The target is a carboxypeptidase regulatory-like domain-containing protein from Planctomycetaceae.

Target sequence: MSPVEGIVQQNGQPVPAAFVFFRPEKGKSSAATTDANGRYILSSVSGEMQGAVLGSHQVTITLGISPEPVSDGKTVTNDGALKLSQYVLPEPVIVKSGGNNILLVIPSETSTSPSEPTPEK

Starting nanobody, numbered sequentially: QVQLVESGGGLVQPGGSLRLSCAASGFTFSRSPMGWFRQDPGKEREFVAALNGISGSPAYADSVKGRFTISRDNAKNTLYLQMNNPKPEDTAVYYCARFVFDDSSPEPTIKVYWGQGTQVTVSS

Here is the predicted structure of the unmutated complex.
């Protein structure tokens, strides 16, 4: 596993209190939350090891614990207590040996529709 | 197995201070992302503050920035919320939360473990 850190941005602005999830093709997933400056530092999902496995990862960013909800994101409900917006980044992210500093940008106007079917539509 | 027990709520006067505690067990406390949320009756839970799991770096809602401080004591497995200069609009039930990233399904999800809540009332 290699160290991974970086910043999450949307529209050129850091995104605080976001959940960042790295799912590799093989091996354990890694995750983090962003701080007030949008900075994240990954650890394995179990929290036991810092960093992420080498290789290609699908990256998901989940919002909704910040004070400014994103109306265009996919809404997910967590145990009925929170409404969260989830964005799957369109491009995989490659984790390399050595240090990784990776900027994550939430795309505008992609994957903004609800995933749940609408009865009329 | 996972338990979160809040304490320290009660009545406080505006301009005073109050410290909430959340005693945690059943998980690796020092690396878990945790936070505080609050809820008025009939409304959704609102974010107050969170700590990054590894760095311990805080994030705050704008409404509490500069007045509230989140911290943790890893030796005691306890999360804190220091509430300075509380206002009547801070009256709510406060919940301690632990976030768990769940990769067991094709779409990643976030599971949230909640405490029972502790009432904070800021007198008017």
């Amino acid at each position: 596993m290699s160290p991974v850190e970086g910043i999450v941005q949307q529209n050129g602005q850091p995104v605080p209190a976001a959940f960042v999830f790295f799912r590799p093709e093989k091996g354990k997933s890694s995750a983090a939350t962003t701080d007030a400056n949008g900075r994240y530092i990954l650890s394995s999902v179990s929290g036991e090891m810092q960093g992420a496995v080498l290789g290609s990862h699908q990256v998901t960013i989940t919002l909704g614990i910040s004070p400014e909800p994103v109306s265009d994101g996919k809404t997910v409900t967590n145990d009925g207590a929170l409404k969260l917006s989830q964005y799957v980044l369109p491009e995989p992210v490659i984790v390399k040996s050595g240090g990784n500093n990776i900027l994550l940008v939430i795309p505008s106007e992609t994957s903004t529709s609800p995933s749940e079917p609408t009865p009329e539509k | 197995q996972v338990q979160l027990v809040e304490s320290g709520g009660g009545l406080v006067q505006p301009g005073g201070s109050l410290r909430l505690s959340c005693a945690a067990s059943g998980f690796t406390f020092s690396r878990s992302p945790m936070g505080w949320f609050r809820q008025d009756p009939g409304k959704e839970r609102e974010f107050v503050a969170a700590l990054n799991g590894i760095s311990g770096s805080p994030a705050y809602a704008d409404s509490v920035k500069g007045r509230f401080t989140i911290s943790r004591d890893n030796a005691k497995n306890t999360l804190y919320l220091q509430m300075n200069n509380p206002k009547p609009e801070d009256t709510a039930v406060y919940y301690c939360a632990r976030f768990v990233f769940d990769d067991s399904s094709p779409e990643p999800t976030i599971k949230v473990y909640w405490g029972q809540g502790t009432q904070v009332t800021v007198s008017s």

All structures and outcomes described here were computed, and remain predictions untested by experiment.

The first variant, T28R + P33Q + D103F, had much weaker predicted binding than the starting design, which served as the template. Binder Pro33 had rested against target Thr33, while Thr28 had no steady partner. Asp103, in CDR3, had lain against target Phe21 and hydrogen-bonded to target Ser29, a bond that a phenyl ring cannot make. The variant could not be placed reliably on the target, so its new contacts were unknown.

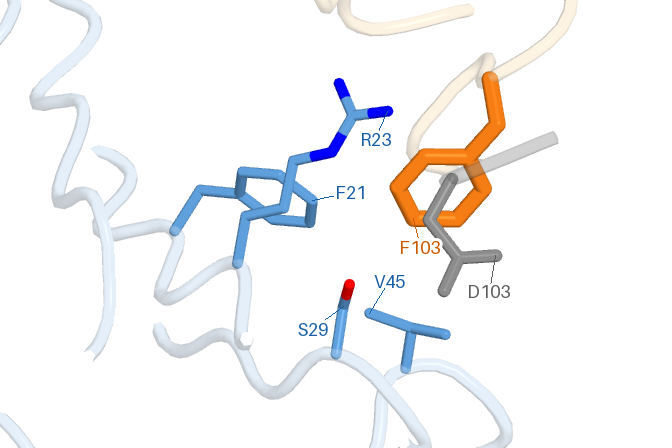
D103F beside target Phe21, Arg23 and Ser29, with the old side chain gray, the new one orange and target residues blue. Dashes in these pictures mark polar contacts in a single prediction; the text follows the consensus of the predictions, so the two can differ.

L51I + I54L + F99L weakened predicted binding and left the pose uncertain. In CDR2, Leu51 had only grazed target Thr33, and Ile54 had packed against target Ser43 and Gln50. In CDR3, Phe99 had met target Phe19. All three mutations preserved hydrophobicity, suggesting that shape or aromatic character mattered somewhere among them.

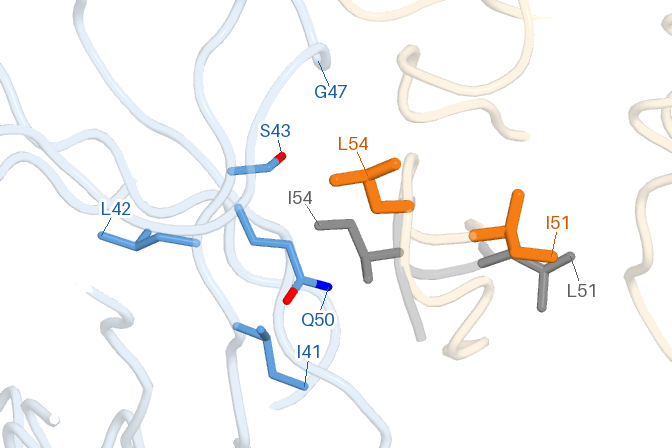
I54L and L51I near target Ile41, Ser43 and Gln50.

With F101L + I110L, predicted binding was far weaker, and no dependable pose emerged. Binder Phe101 had covered a hydrophobic patch formed by target Phe19, Phe21, Ala31, Ala32 and Val45, with binder Ile110 alongside on target Phe19 and Thr62. Leucine probably covered this largely β-strand surface less well than a broad ring, although the two mutations were not separated.

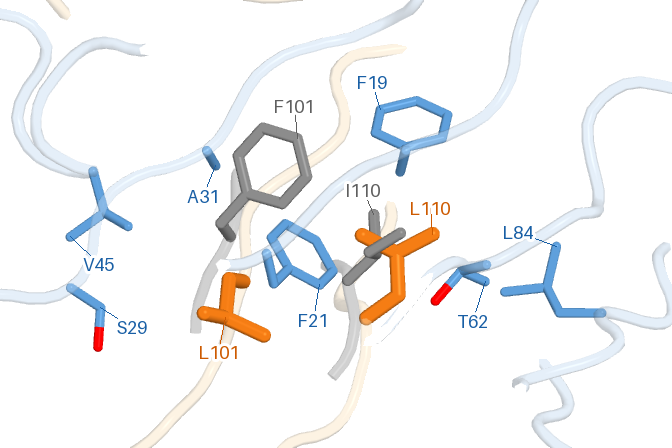
F101L and I110L among target Phe19, Phe21, Val45 and Thr62.

I54L + F101N likewise gave much weaker predicted binding. It altered the CDR2 side chain beside target Ser43 and replaced the ring on the hydrophobic patch with a small polar amide. No pose could be trusted, but asparagine would be a poor chemical match for that patch.

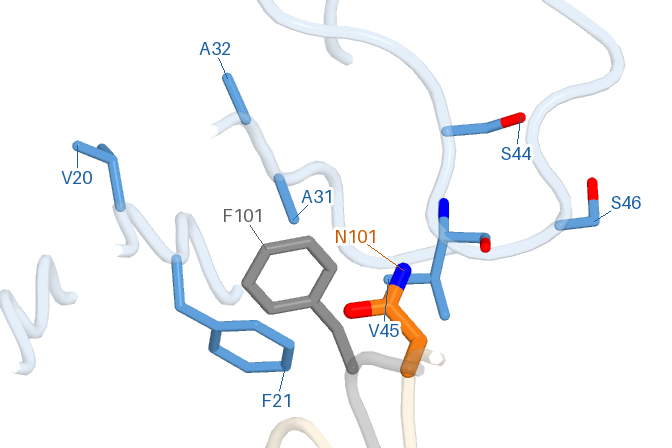
F101N overlaid on the template's pose, with target Phe21, Ala31, Ala32 and Val45.

Predicted binding fell sharply with F99W + S105P + I110R, which had no settled placement. Binder Phe99 and Ile110 had both touched target Phe19, where extra bulk or a charge could be costly. Binder Ser105 had hydrogen-bonded through its backbone to target Arg23, and proline may have distorted that stretch of CDR3.

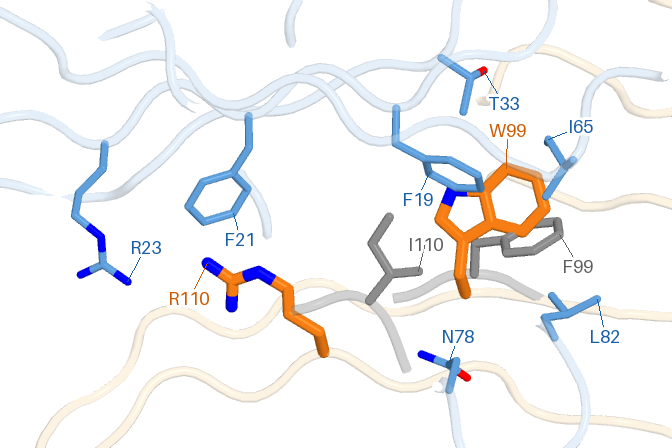
I110R and F99W overlaid on the template's pose, near target Phe19, Thr33 and Asn78.

N52D + P58T + S105G strengthened predicted binding and became the template. In CDR2, Asp52 kept the asparagine's hydrogen bond to the backbone of target Thr33 and added packing against that residue. Binder Thr58 retained the backbone pairing with target Ala36, and Gly105 the backbone bond to target Arg23. Closer contact at target Thr33 may have helped, but no mutation could be credited alone.

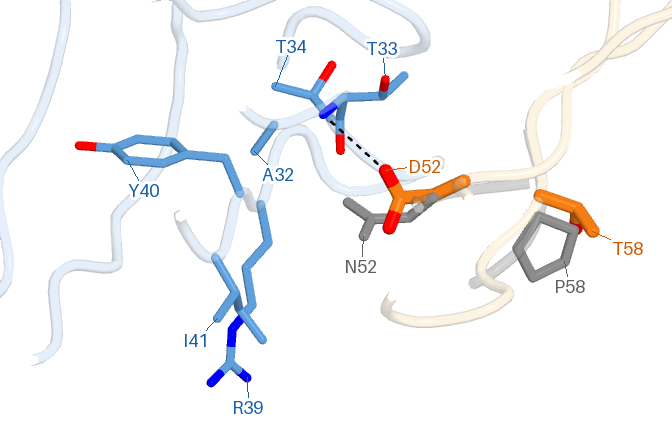
N52D and P58T beside target Thr33, Thr34 and Arg39.

For I54K + D103K + P106S, predicted binding was much weaker and the pose unresolved. In the new template, binder Ile54 lay against target Ser43 and Gly47. Target Arg23 formed a salt bridge with binder Asp103 and a hydrogen bond with the backbone of binder Pro106. Lysine at 103 would set like charges together, and serine at 106 might loosen the loop.

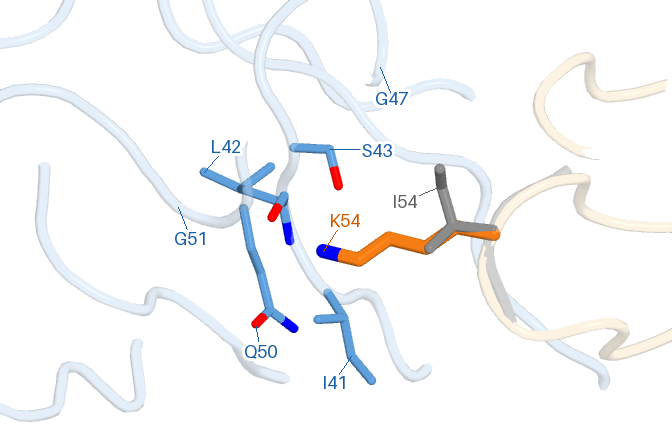
I54K overlaid on the template's pose, near target Ser43, Gly47 and Gln50.

R31N + D103R + P106W also made predicted binding far weaker, without a credible pose. Arg31, in CDR1, had packed against target Gly47. The other two mutations reversed the charge facing target Arg23 and put a bulky ring in place of the nearby proline, either of which could have disturbed CDR3.

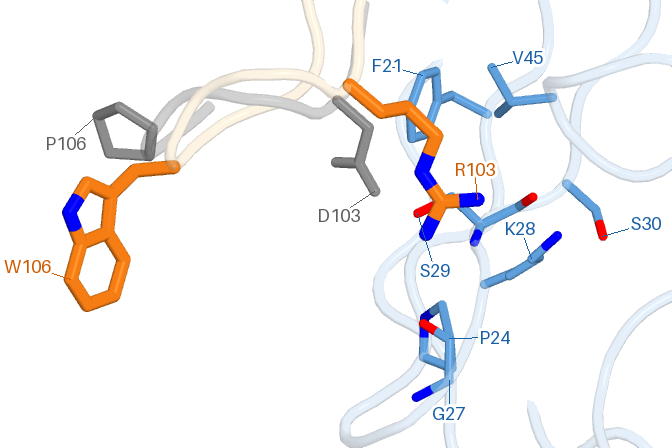
D103R and P106W overlaid on the template's pose, near target Phe21, Lys28 and Ser29.

Much weaker predicted binding followed I54T + D103Y, whose placement was also uncertain. Threonine offered less hydrophobic surface to target Ser43 and Gly47. Tyrosine might in principle suit target Phe21, but it could not replace the salt bridge to target Arg23, which suggested a need for the carboxylate itself.

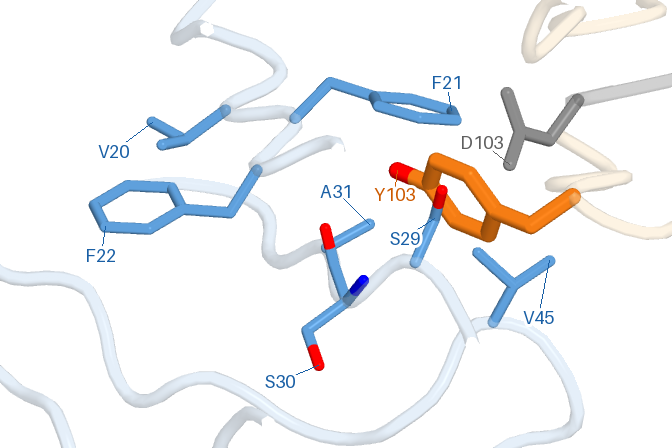
D103Y overlaid on the template's pose, with target Phe21, Ser29 and Ala31.

R31H + E107L + K111L produced stronger predicted binding and was carried forward as the template. Binder His31 packed against target Gly47 as arginine had. In CDR3, Glu107 had only brushed target Arg23 and Gln86, and leucine extended this light contact to target Gln58 and Val88. Binder position 111 had no steady partner before or after, while framework Phe37 regained contact with target Ile65. A little more hydrophobic contact may have contributed, though these small shifts did not fully explain the gain.

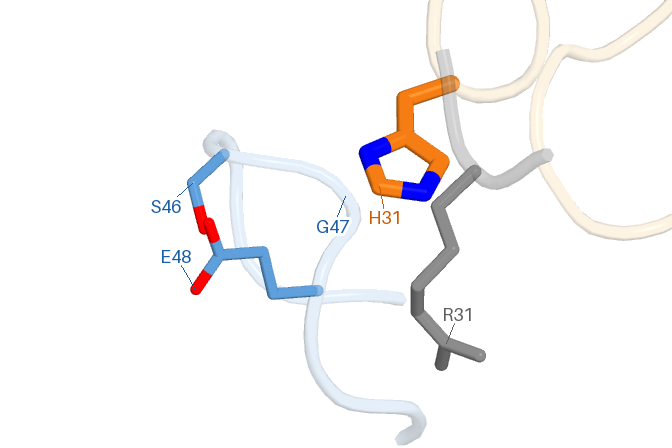
R31H beside target Ser46, Gly47 and Glu48.

D103Y + P106L + L107D greatly weakened predicted binding, leaving no reliable pose. It removed the carboxylate that engaged target Arg23 and Ser29, replaced the proline whose backbone bonded to the same arginine, and put a charge near hydrophobic target Val88. An aspartate at binder position 107 apparently could not stand in for the one at 103.

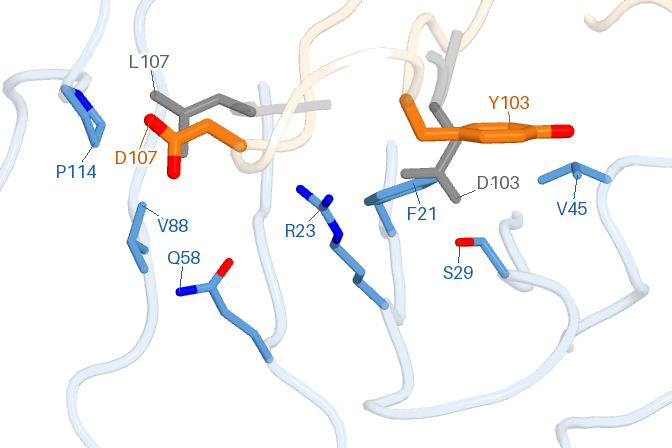
D103Y and L107D with target Phe21, Arg23, Ser29 and Val88.

With I54P + Y113D, predicted binding was much stronger, and this variant became the template. Binder Pro54 kept the contact with target Ser43 but gave up that with Gly47. Neither tyrosine nor aspartate at position 113 of CDR3 touched the target steadily. The contacts therefore did not explain the gain. Proline may have stiffened CDR2 in a favorable shape, but the two mutations were only tried together.

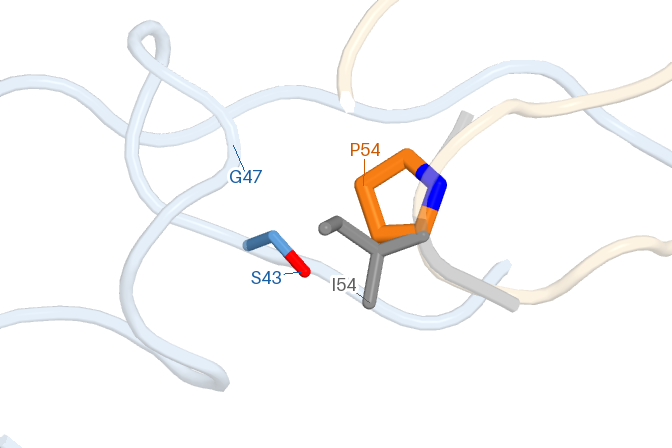
I54P beside target Ser43 and Gly47.

T58R + A59Y left predicted binding far weaker. In CDR2, Arg58 lost the backbone pairing with target Ala36, and Tyr59 touched only target Ala17 where alanine had also met Asp35. Elsewhere, binder Phe47, Ser55 and Trp114 lost their respective contacts with target Ala17, Ile41 and Asp79. The larger side chains may have levered the nanobody out of its close fit.

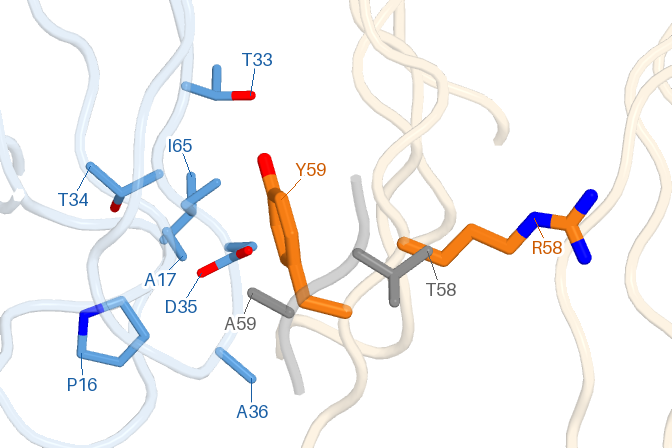
A59Y and T58R near target Ala17, Asp35 and Ala36.

Predicted binding was much weaker for G105E + V112P, both in CDR3. Glu105 kept the backbone bond to target Arg23 and Pro112 still packed against target Asn78, but binder Phe101 lost touch with target Ala32. That change seemed too small to explain the result. Both mutations restricted the backbone and may have strained the loop.

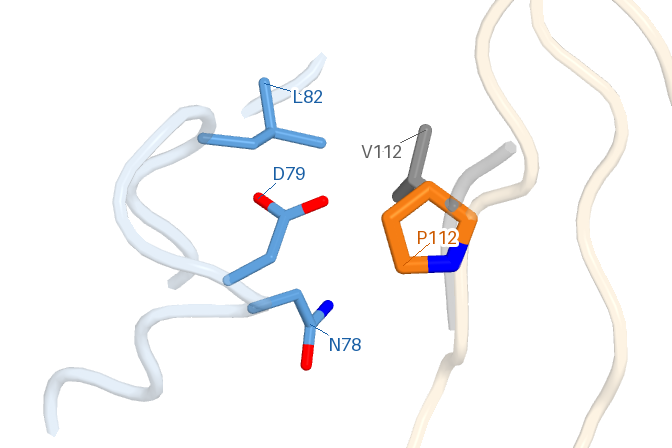
V112P beside target Asn78, Asp79 and Leu82.

A59Y + D103S + P108V gave far weaker predicted binding and no trustworthy pose. Binder Ala59 had fitted against target Ala17 and Asp35, where tyrosine may again have been too large. Serine at 103 could not form the salt bridge to target Arg23. Binder Pro108 had packed against target Phe21 and Thr60 and hydrogen-bonded through its backbone to target Gln86, an arrangement that may have depended on its rigid ring.

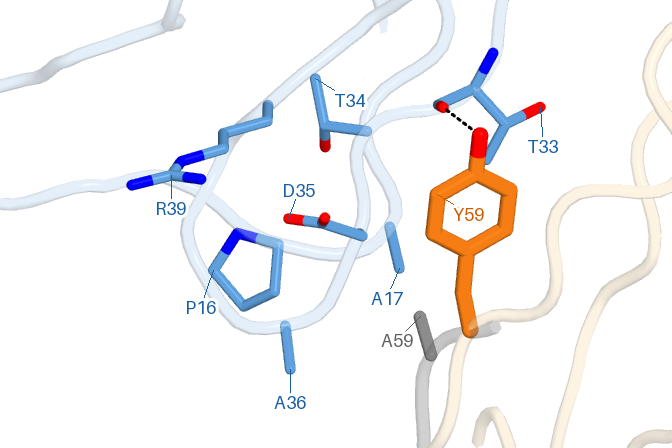
A59Y near target Ala17, Asp35 and Ala36.

The best design overall carried R31H + N52D + I54P + P58T + S105G + E107L + K111L + Y113D. Its interface was modelled with confidence, and its predicted binding was much stronger than that of the starting nanobody.

Final sequence: QVQLVESGGGLVQPGGSLRLSCAASGFTFSHSPMGWFRQDPGKEREFVAALDGPSGSTAYADSVKGRFTISRDNAKNTLYLQMNNPKPEDTAVYYCARFVFDDSGPLPTILVDWGQGTQVTVSS

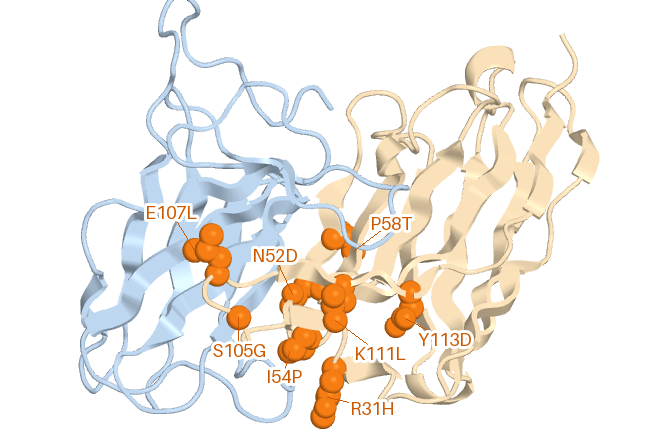
The final complex, with the target pale blue, the binder pale orange and side chains that differ from the start as orange spheres.

The predictions favored a CDR3 that covered the target's hydrophobic patch around Phe19 and Phe21 with Phe99, Phe101, Pro108 and Ile110. Beside it, they favored binder Asp103 facing target Arg23 and Ser29, glycine at 105, proline at 106 and leucine at 107 near target Val88. In CDR2 they favored compact residues: Asp52 at target Thr33, Pro54 at target Ser43, Thr58 pairing with the backbone of target Ala36, and Ala59 at target Ala17. Binder His31 lay against target Gly47, while framework Phe37, Glu44, Arg45 and Trp114 held the target loop from Asp79 to Lys83. Because mutations always came in groups, these preferences remained inferences. The changes disfavored were removing or reversing the charge at binder position 103, shrinking Phe101 or making it polar, adding bulk at 58 and 59, and adding or removing prolines in CDR3.